# Changing a minibinder against a RadC-like JAB domain protein

The target was a bacterial RadC-like JAB domain-containing protein, possibly a single domain of it. Its binding site was a mostly helical surface with both polar and hydrophobic regions.

Target sequence: MPSLLGWRNDKIVRLDKFHPNLLNEATRIMNQSWETLVVFAPNFEIWNTKEGTKDEIHLSVKERHQLRDQYILHNHPIPGPFSPKDISICVTYGIARAYLIEPNGMLSVMERPTKGWPQQLMFLSEELLTDLYMLAMSGDLEGYDLQLERIAYEFKIEYWKVKIQ

Starting minibinder, 87 residues: MSERERRRVLEAAFKDILASVIEGLLSRVGFESVLDELAELEGPMAREMLSNDEFLKSLAEEIKPSLEEAGITPEEAIRRIREKLGV

Predicted structure:
Amino acid sequence: MPSLLGWRNDKIVRLDKFHPNLLNEATRIMNQSWETLVVFAPNFEIWNTKEGTKDEIHLSVKERHQLRDQYILHNHPIPGPFSPKDISICVTYGIARAYLIEPNGMLSVMERPTKGWPQQLMFLSEELLTDLYMLAMSGDLEGYDLQLERIAYEFKIEYWKVKIQ
Amino acid sequence: MSERERRRVLEAAFKDILASVIEGLLSRVGFESVLDELAELEGPMAREMLSNDEFLKSLAEEIKPSLEEAGITPEEAIRRIREKLGV
């Protein structure tokens, strides 16, 4: 019985344990038709917000380096989990925690391991990139998410989801 | 979607990731570190793309402001990438 609760089910996430700034911002941007990036200090003080297009947020190289050790939140106007580029940016720029909110109210979280991001994910292998994009393009979001969970498990990345609506 | 369209999507995604990583490495640890990381890339698509003149020119143009800030022309960056990778 306990062994059946594996990594997918070993955490109970309660909504009253989320910081109000996170929940308010996630709710605010959840149904936008364009991408917004919200940058938090680890105490959830908001210090930057960037508006993008339907599928892209532009940051200068200097702005990307300012994300080191910070928490970020962005939305996907078209439902979908973290992209390969989302993973790459976290590793490359040393983001401490990434939140993603989708229109269905699903909040996804990817947290930097205590030992740091696995550098092997900076570019993502050609095989991983191909697998993720093929699943996404076929509309197999469940398979895509399963692949992300496998990657997170292999590399000891804290990855979990909760529906906030 | 055709195989050709799929390949174009994958190549565009790879270029986008590559550009972002190169800019991050370049500004933090310099061009020699960029070359070292590119040399560690594996996979037939990555090797084919990094051997392609049009791809390298396109990549260099995309990251041109970062290259210039580092004192490297796009042409010099391409030359050094080709030299490092043996292509």
């Amino acid at each position: 019985m306990p062994s059946l609760l594996g990594w997918r089910n070993d955490k109970i996430v309660r909504l009253d344990k989320f910081h109000p700034n996170l929940l308010n911002e996630a709710t605010r941007i959840m149904n936008q038709s364009w991408e917004t990036l919200v940058v938090f200090a680890p105490n959830f003080e908001i210090w930057n917000t960037k508006e993008g297009t339907k599928d892209e947020i532009h940051l200068s190289v200097k702005e990307r380096h300012q994300l080191r050790d910070q928490y970020i939140l962005h939305n996907h106007p078209i439902p979908g989990p973290f992209s390969p580029k989302d993973i790459s940016i976290c590793v490359t720029y040393g983001i401490a925690r990434a939140y993603l909110i989708e229109p269905n109210g699903m909040l996804s979280v990817m947290e930097r391991p205590t030992k740091g991001w696995p550098q092997q994910l900076m570019f993502l292998s050609e095989e991983l990139l191909t697998d993720l994009y093929m699943l996404a393009m076929s509309g197999d979001l469940e398979g895509y998410d399963l692949q992300l969970e496998r990657i997170a498990y292999e590399f000891k990345i804290e990855y979990w989801k909760v529906k906030i609506q | 979607m055709s195989e050709r369209e799929r390949r174009r999507v994958l190549e565009a995604a790879f270029k986008d990731i590559l550009a972002s990583v190169i800019e991050g490495l370049l500004s933090r640890v310099g061009f020699e570190s960029v070359l070292d990381e590119l040399a560690e890339l594996e996979g037939p698509m990555a090797r084919e793309m990094l051997s392609n003149d049009e791809f390298l020119k396109s990549l260099a143009e995309e990251i041109k402001p970062s290259l210039e800030e580092a004192g490297i022309t796009p042409e010099e960056a391409i030359r050094r990438i080709r030299e490092k990778l043996g292509v």

No experimental measurements were involved, so all structures and binding effects described here are computational predictions.

The more polar side of the target's site included R64, H65, K85 and Y93. The other side offered hydrophobic M122, F123, L129, Y133, M134 and M137, alongside acidic E126. Binder helix 1 spanned both, while helices 2 and 3 reached target F123 and E126. Each mutant was compared with the parent sequence, meaning the best design at that point.

## Mutant 1: A13L and E23H

In binder helix 1, A13 touched target Y133, while E23 lay against target V61 and formed a salt bridge with R64. Predicted binding was far weaker with A13L and E23H, and the binder could not be placed reliably. Losing the charge pair or crowding the tyrosine could have been responsible.

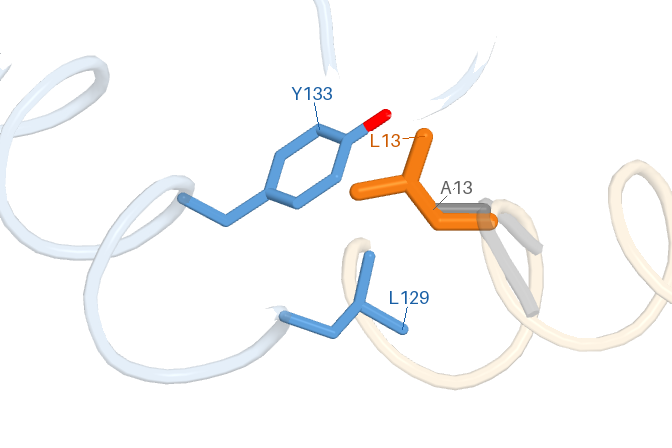
A13L overlaid on the parent's pose near target L129 and Y133, with the old side chain gray, the new one orange and target residues blue. Each close-up shows one of several predicted models, with close polar atoms joined by dashes; the description keeps to bonds found in a majority of the models.

## Mutant 2: S27A, L41I and M45L

Binder S27 in helix 1 hydrogen-bonded to target H65, loop residue L41 touched target F123, and M45 in helix 3 met target E126 through packing and a backbone hydrogen bond. The calculation disfavored the three changes. A27 traded its hydrogen bond for simple contact with H65, while I41 and L45 kept their partners, so the contacts gave no clear culprit.

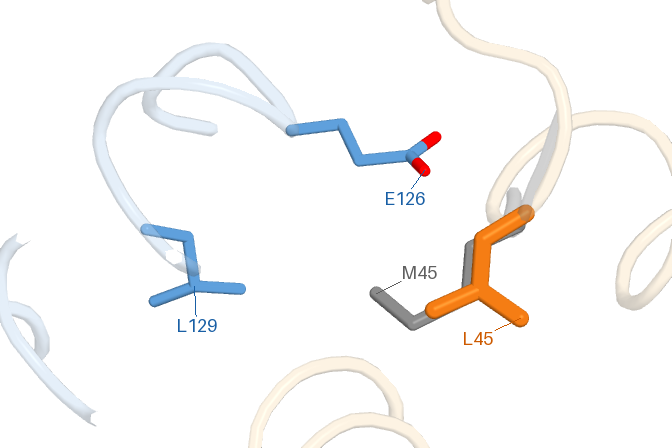
M45L with target E126 and L129.

## Mutant 3: A13G, S27A and M45L

The same changes beside target H65 and E126 were combined with A13G, which removed a methyl group lying against target Y133. Predicted binding was essentially unchanged, and the parent sequence stayed. G13 scarcely reached Y133, whereas A27 touched target V61, R64 and H65. The difference from mutant 2 could have reflected a cost of L41I, a benefit of A13G, or both.

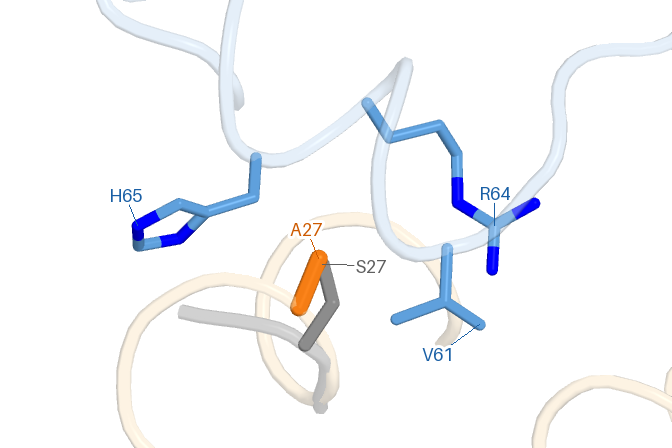
S27A with target V61, R64 and H65, the old binder overlaid on the new pose.

## Mutant 4: L10F, L18N and E23D

Along binder helix 1, L10 contacted target T130, Y133 and M134, L18 touched target F123, and E23 paired with target R64. These changes were predicted to destabilize the complex severely, leaving no dependable arrangement. A bulkier ring, a polar amide beside F123 and a shorter acid were all possible causes.

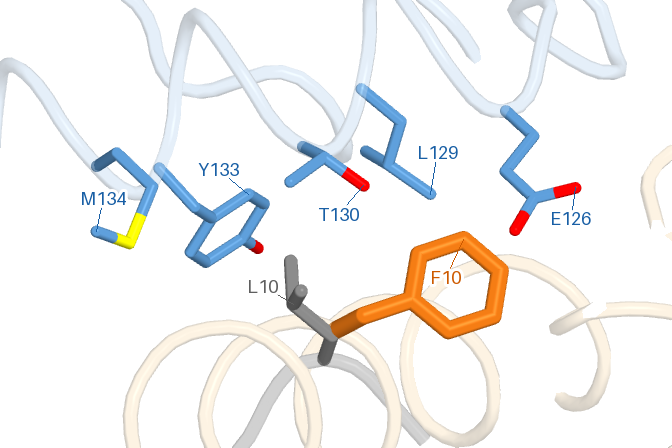
L10F with target E126, L129, T130, Y133 and M134.

## Mutant 5: S20N and E23K

Binder S20 hydrogen-bonded to target R64, the salt-bridge partner of E23, and had a backbone hydrogen bond with target Y93. The calculation strongly disfavored the double change. No trustworthy complex emerged. Lysine probably repelled the arginine, although the larger asparagine may also have fitted poorly.

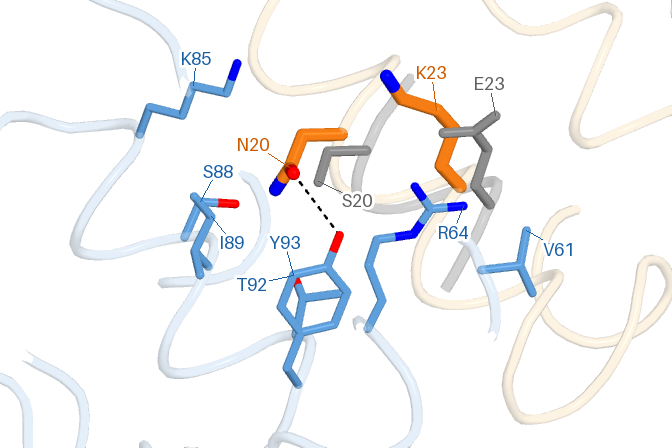
S20N and E23K with target V61, R64, K85, S88, I89, T92 and Y93.

## Mutant 6: G24N and S27E

Binder G24 made backbone hydrogen bonds to target H65 and Y93, and S27 also bonded to H65. With both enlarged, predicted binding was much weaker and the binder's position uncertain. Glycine lets a helix approach a surface closely, so asparagine may have obstructed that approach, though its effect was not isolated.

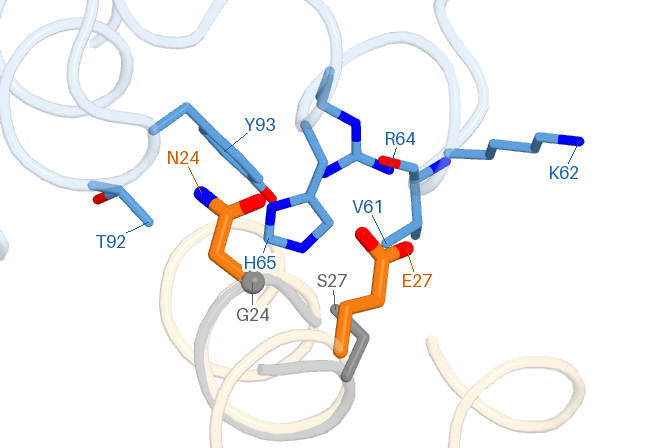
G24N and S27E overlaid on the parent's pose, near target residues including R64, H65 and Y93.

## Mutant 7: I17V

Midway along binder helix 1, I17 nestled against target P84, K85 and F123. Shortening it by one carbon was predicted to destabilize the complex greatly. V17 reached only F123, and binder P44 lost contact with target E126. Since both side chains are hydrophobic and beta-branched, isoleucine's extra reach probably mattered.

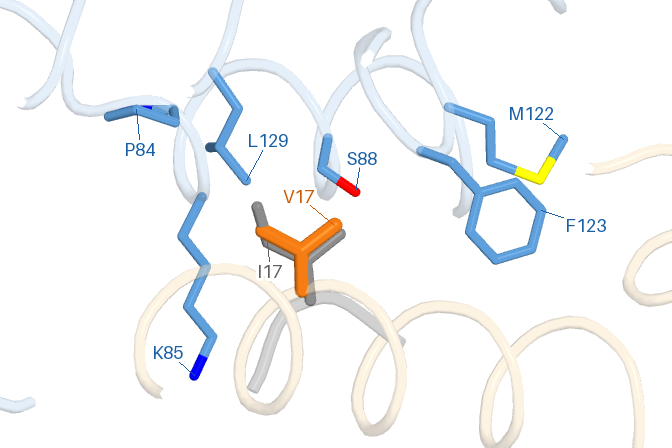
I17V with target P84, K85, S88, M122, F123 and L129.

## Mutant 8: V9I, L18A and S27A

In binder helix 1, V9 touched target Y133 and M137, L18 touched target F123, and S27 bonded to target H65. Predicted binding was stronger, and this mutant became the parent sequence.

I9 kept only M137, A18 hardly reached F123, and A27 rested against H65. Binder E37 also lost contact with F123. These sparser contacts did not explain the gain, which could not be assigned to any single change.

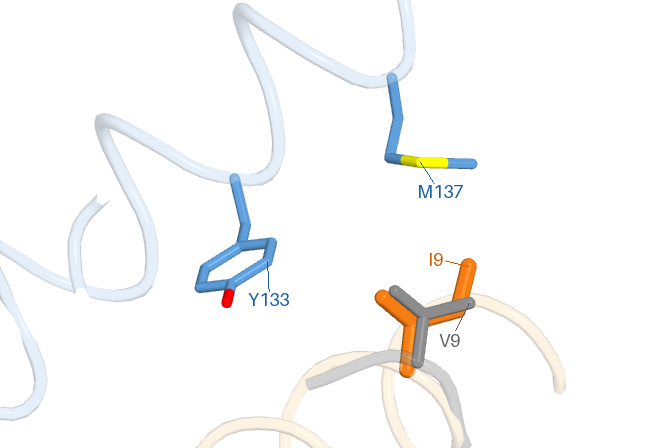
V9I with target Y133 and M137.

## Mutant 9: M45F and S66D

Binder M45 lay against target E126, while S66 in helix 4 only grazed target V61. The calculation showed no real preference, so neither change was kept. F45 still touched E126 but lost the backbone hydrogen bond, and D66 formed a salt bridge with target R64. Gains and losses here and elsewhere may have cancelled.

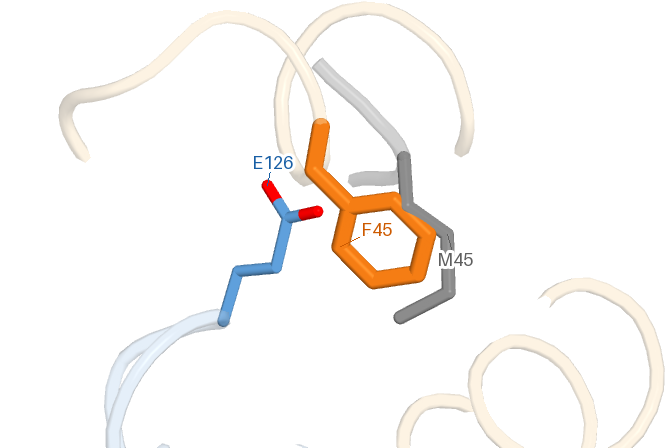
M45F with target E126.

## Mutant 10: L10F, G24Y and L41I

In this parent sequence, L10 touched target T130 and Y133, G24 had a backbone hydrogen bond to target Y93, and L41 touched target F123. The mutant was heavily disfavored by the calculation.

F10 shifted to target E126 and L129, and I41 kept F123. Y24 contacted target H65, T92 and Y93 without the hydrogen bond, while binder L25 lost target M122. The large rings may have displaced helix 1, a reminder that new contacts need not mean a better fit.

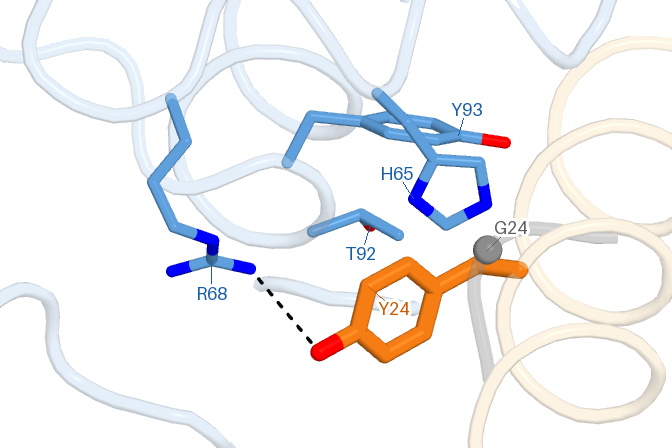
G24Y with target H65, R68, T92 and Y93.

## Mutant 11: A18E, V21L and G43S

Binder V21 in helix 1 sat against target M122 and F123, while A18 and loop residue G43 merely brushed target F123 and E126, respectively. Far weaker binding was predicted, with no reliable placement. Added charge or bulk beside the hydrophobic patch might have been responsible, as might reduced loop flexibility.

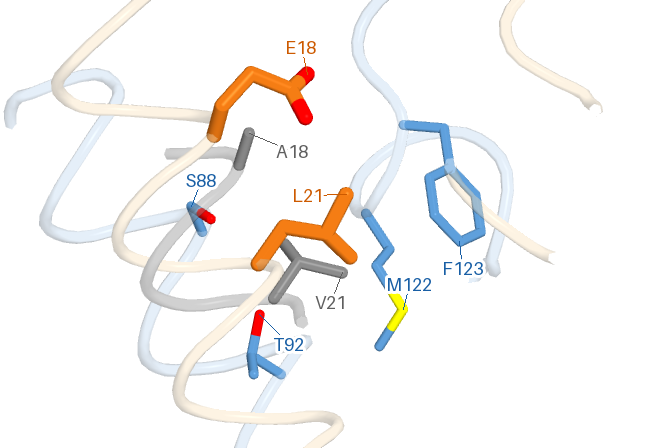
V21L and A18E with target S88, T92, M122 and F123.

## Mutant 12: A27D

Binder A27 rested against target H65. Aspartate left predicted binding about level and was not retained. D27 kept the contact and added a hydrogen bond to H65, whose value may have been offset by the cost of stripping water from a carboxylate.

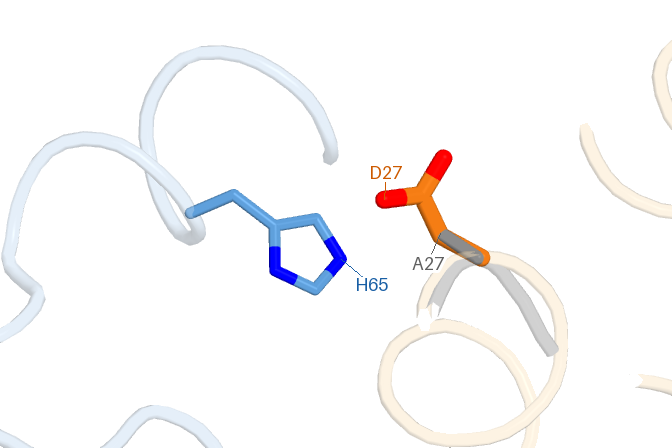
A27D with target H65.

## Mutant 13: I17Q, A27Q and E37Y

Binder I17 touched target P84 and F123, A27 touched target H65, and E37 in helix 2 touched target M122. Together, the changes were predicted to destabilize the complex sharply.

Q17 lost P84 and hydrogen-bonded to the backbone of target L124, Q27 bonded to H65, and Y37 met F123. Binder D16 lost its salt bridge with target K85. As with I17V, losing the contact between position 17 and P84 was a plausible cause, though not isolated here.

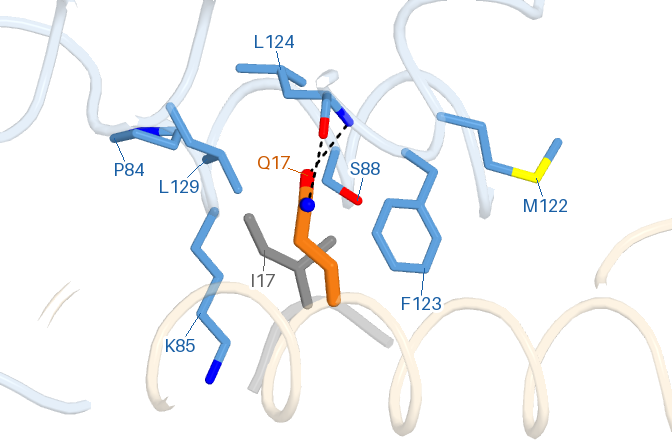
I17Q with target residues including P84, K85, F123, L124 and L129.

## Mutant 14: K57R

K57 in binder helix 4 had no persistent contact with the target. The calculation was indifferent to arginine, and the parent sequence stood. R57 made no lasting contact either, as might be expected of a charge-preserving change outside the interface.

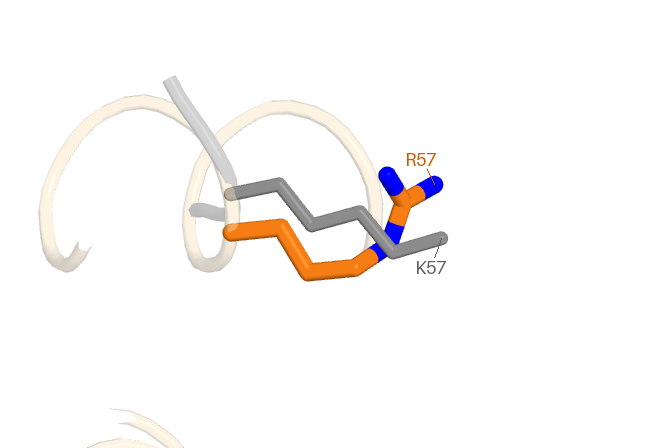
K57R, with no target residue near enough to draw.

## Mutant 15: E23R and L38E

Binder E23 paired with target R64, and L38 in helix 2 lay against target F123. Predicted binding became much weaker, and the complex could not be modelled with confidence. Arginine facing arginine and a carboxylate facing a hydrophobic ring were both likely liabilities.

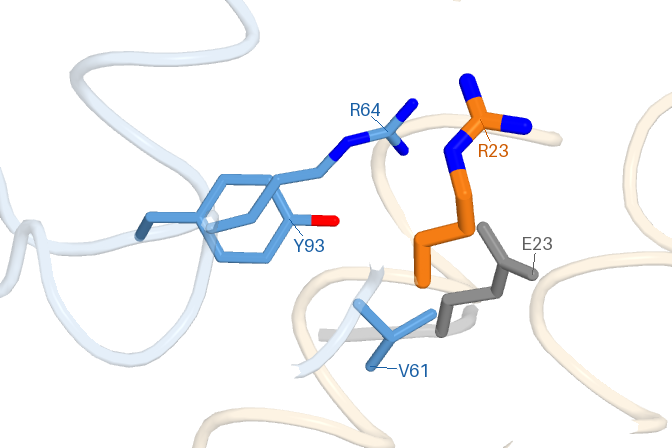
E23R with target V61, R64 and Y93.

## Mutant 16: A27G

This change removed the methyl group of binder A27, a residue that touched target H65. It was favored by the calculation and entered the parent sequence. G27 made little contact with H65, but binder I9 gained target Y133, and binder A46 gained a backbone hydrogen bond to target E126. Removing the side chain may have let the binder settle differently across the site.

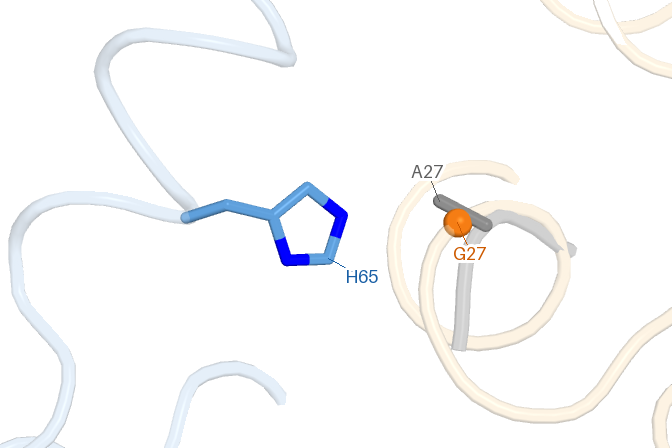
A27G with target H65.

## Mutant 17: A13G and A46I

Binder A13 touched target Y133, and A46 in helix 3 had its backbone hydrogen bond to target E126. The pair of changes was predicted to stabilize the complex, and both were kept.

I46 preserved that bond and added packing against E126, while G13 only skimmed Y133. Binder I17 gained target S88, although binder L10 lost target T130 and binder P44 lost E126. Fuller packing at position 46 or a repositioned helix 1 could have helped, but neither change was tested alone.

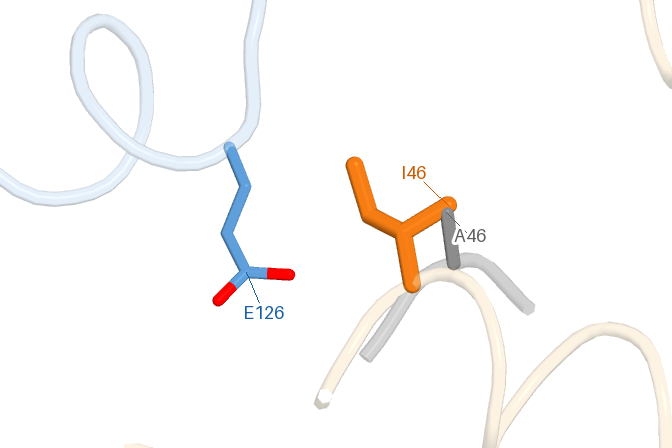
A46I with target E126.

## The final design and what the target wants

Mutant 17 was the best overall, carrying V9I, A13G, L18A, S27G and A46I relative to the start. Its predicted binding was far stronger than that of the starting design, and its interface was modelled confidently.

Final sequence: MSERERRRILEAGFKDIAASVIEGLLGRVGFESVLDELAELEGPMIREMLSNDEFLKSLAEEIKPSLEEAGITPEEAIRRIREKLGV

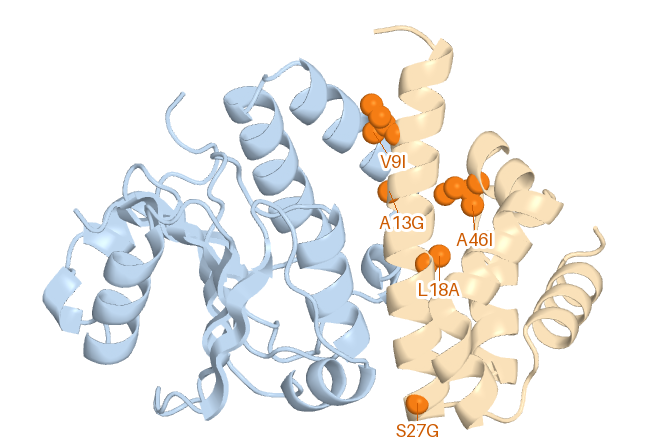
The final complex, with the target pale blue, the binder pale orange and side chains that differ from the start as orange spheres.

The predictions favored a helix that matched both sides of the site. The clearest case was binder I17, which reached target P84, K85, S88 and F123 and could not be replaced even by valine. Hydrophobic binder residues I9, L10, F14, V21, L25, L38 and L41 covered target M122, F123, L129, Y133 and M137, while binder M45 and I46 met target E126.

On the polar side, the favored design kept binder D16 opposite target K85, and binder S20 and E23 opposite target R64. Every mutant replacing E23 or G24 was strongly disfavored, although each carried other changes. Small residues suited binder positions 13, 18, 24 and 27, with only the benefit of G27 shown in isolation.

The predictions argued against positive charge at binder position 23, bulk at 24, a shorter or polar residue at 17, and new polar groups at 18 or 38 beside target F123. An extra hydrogen bond or salt bridge was not in itself enough to strengthen predicted binding.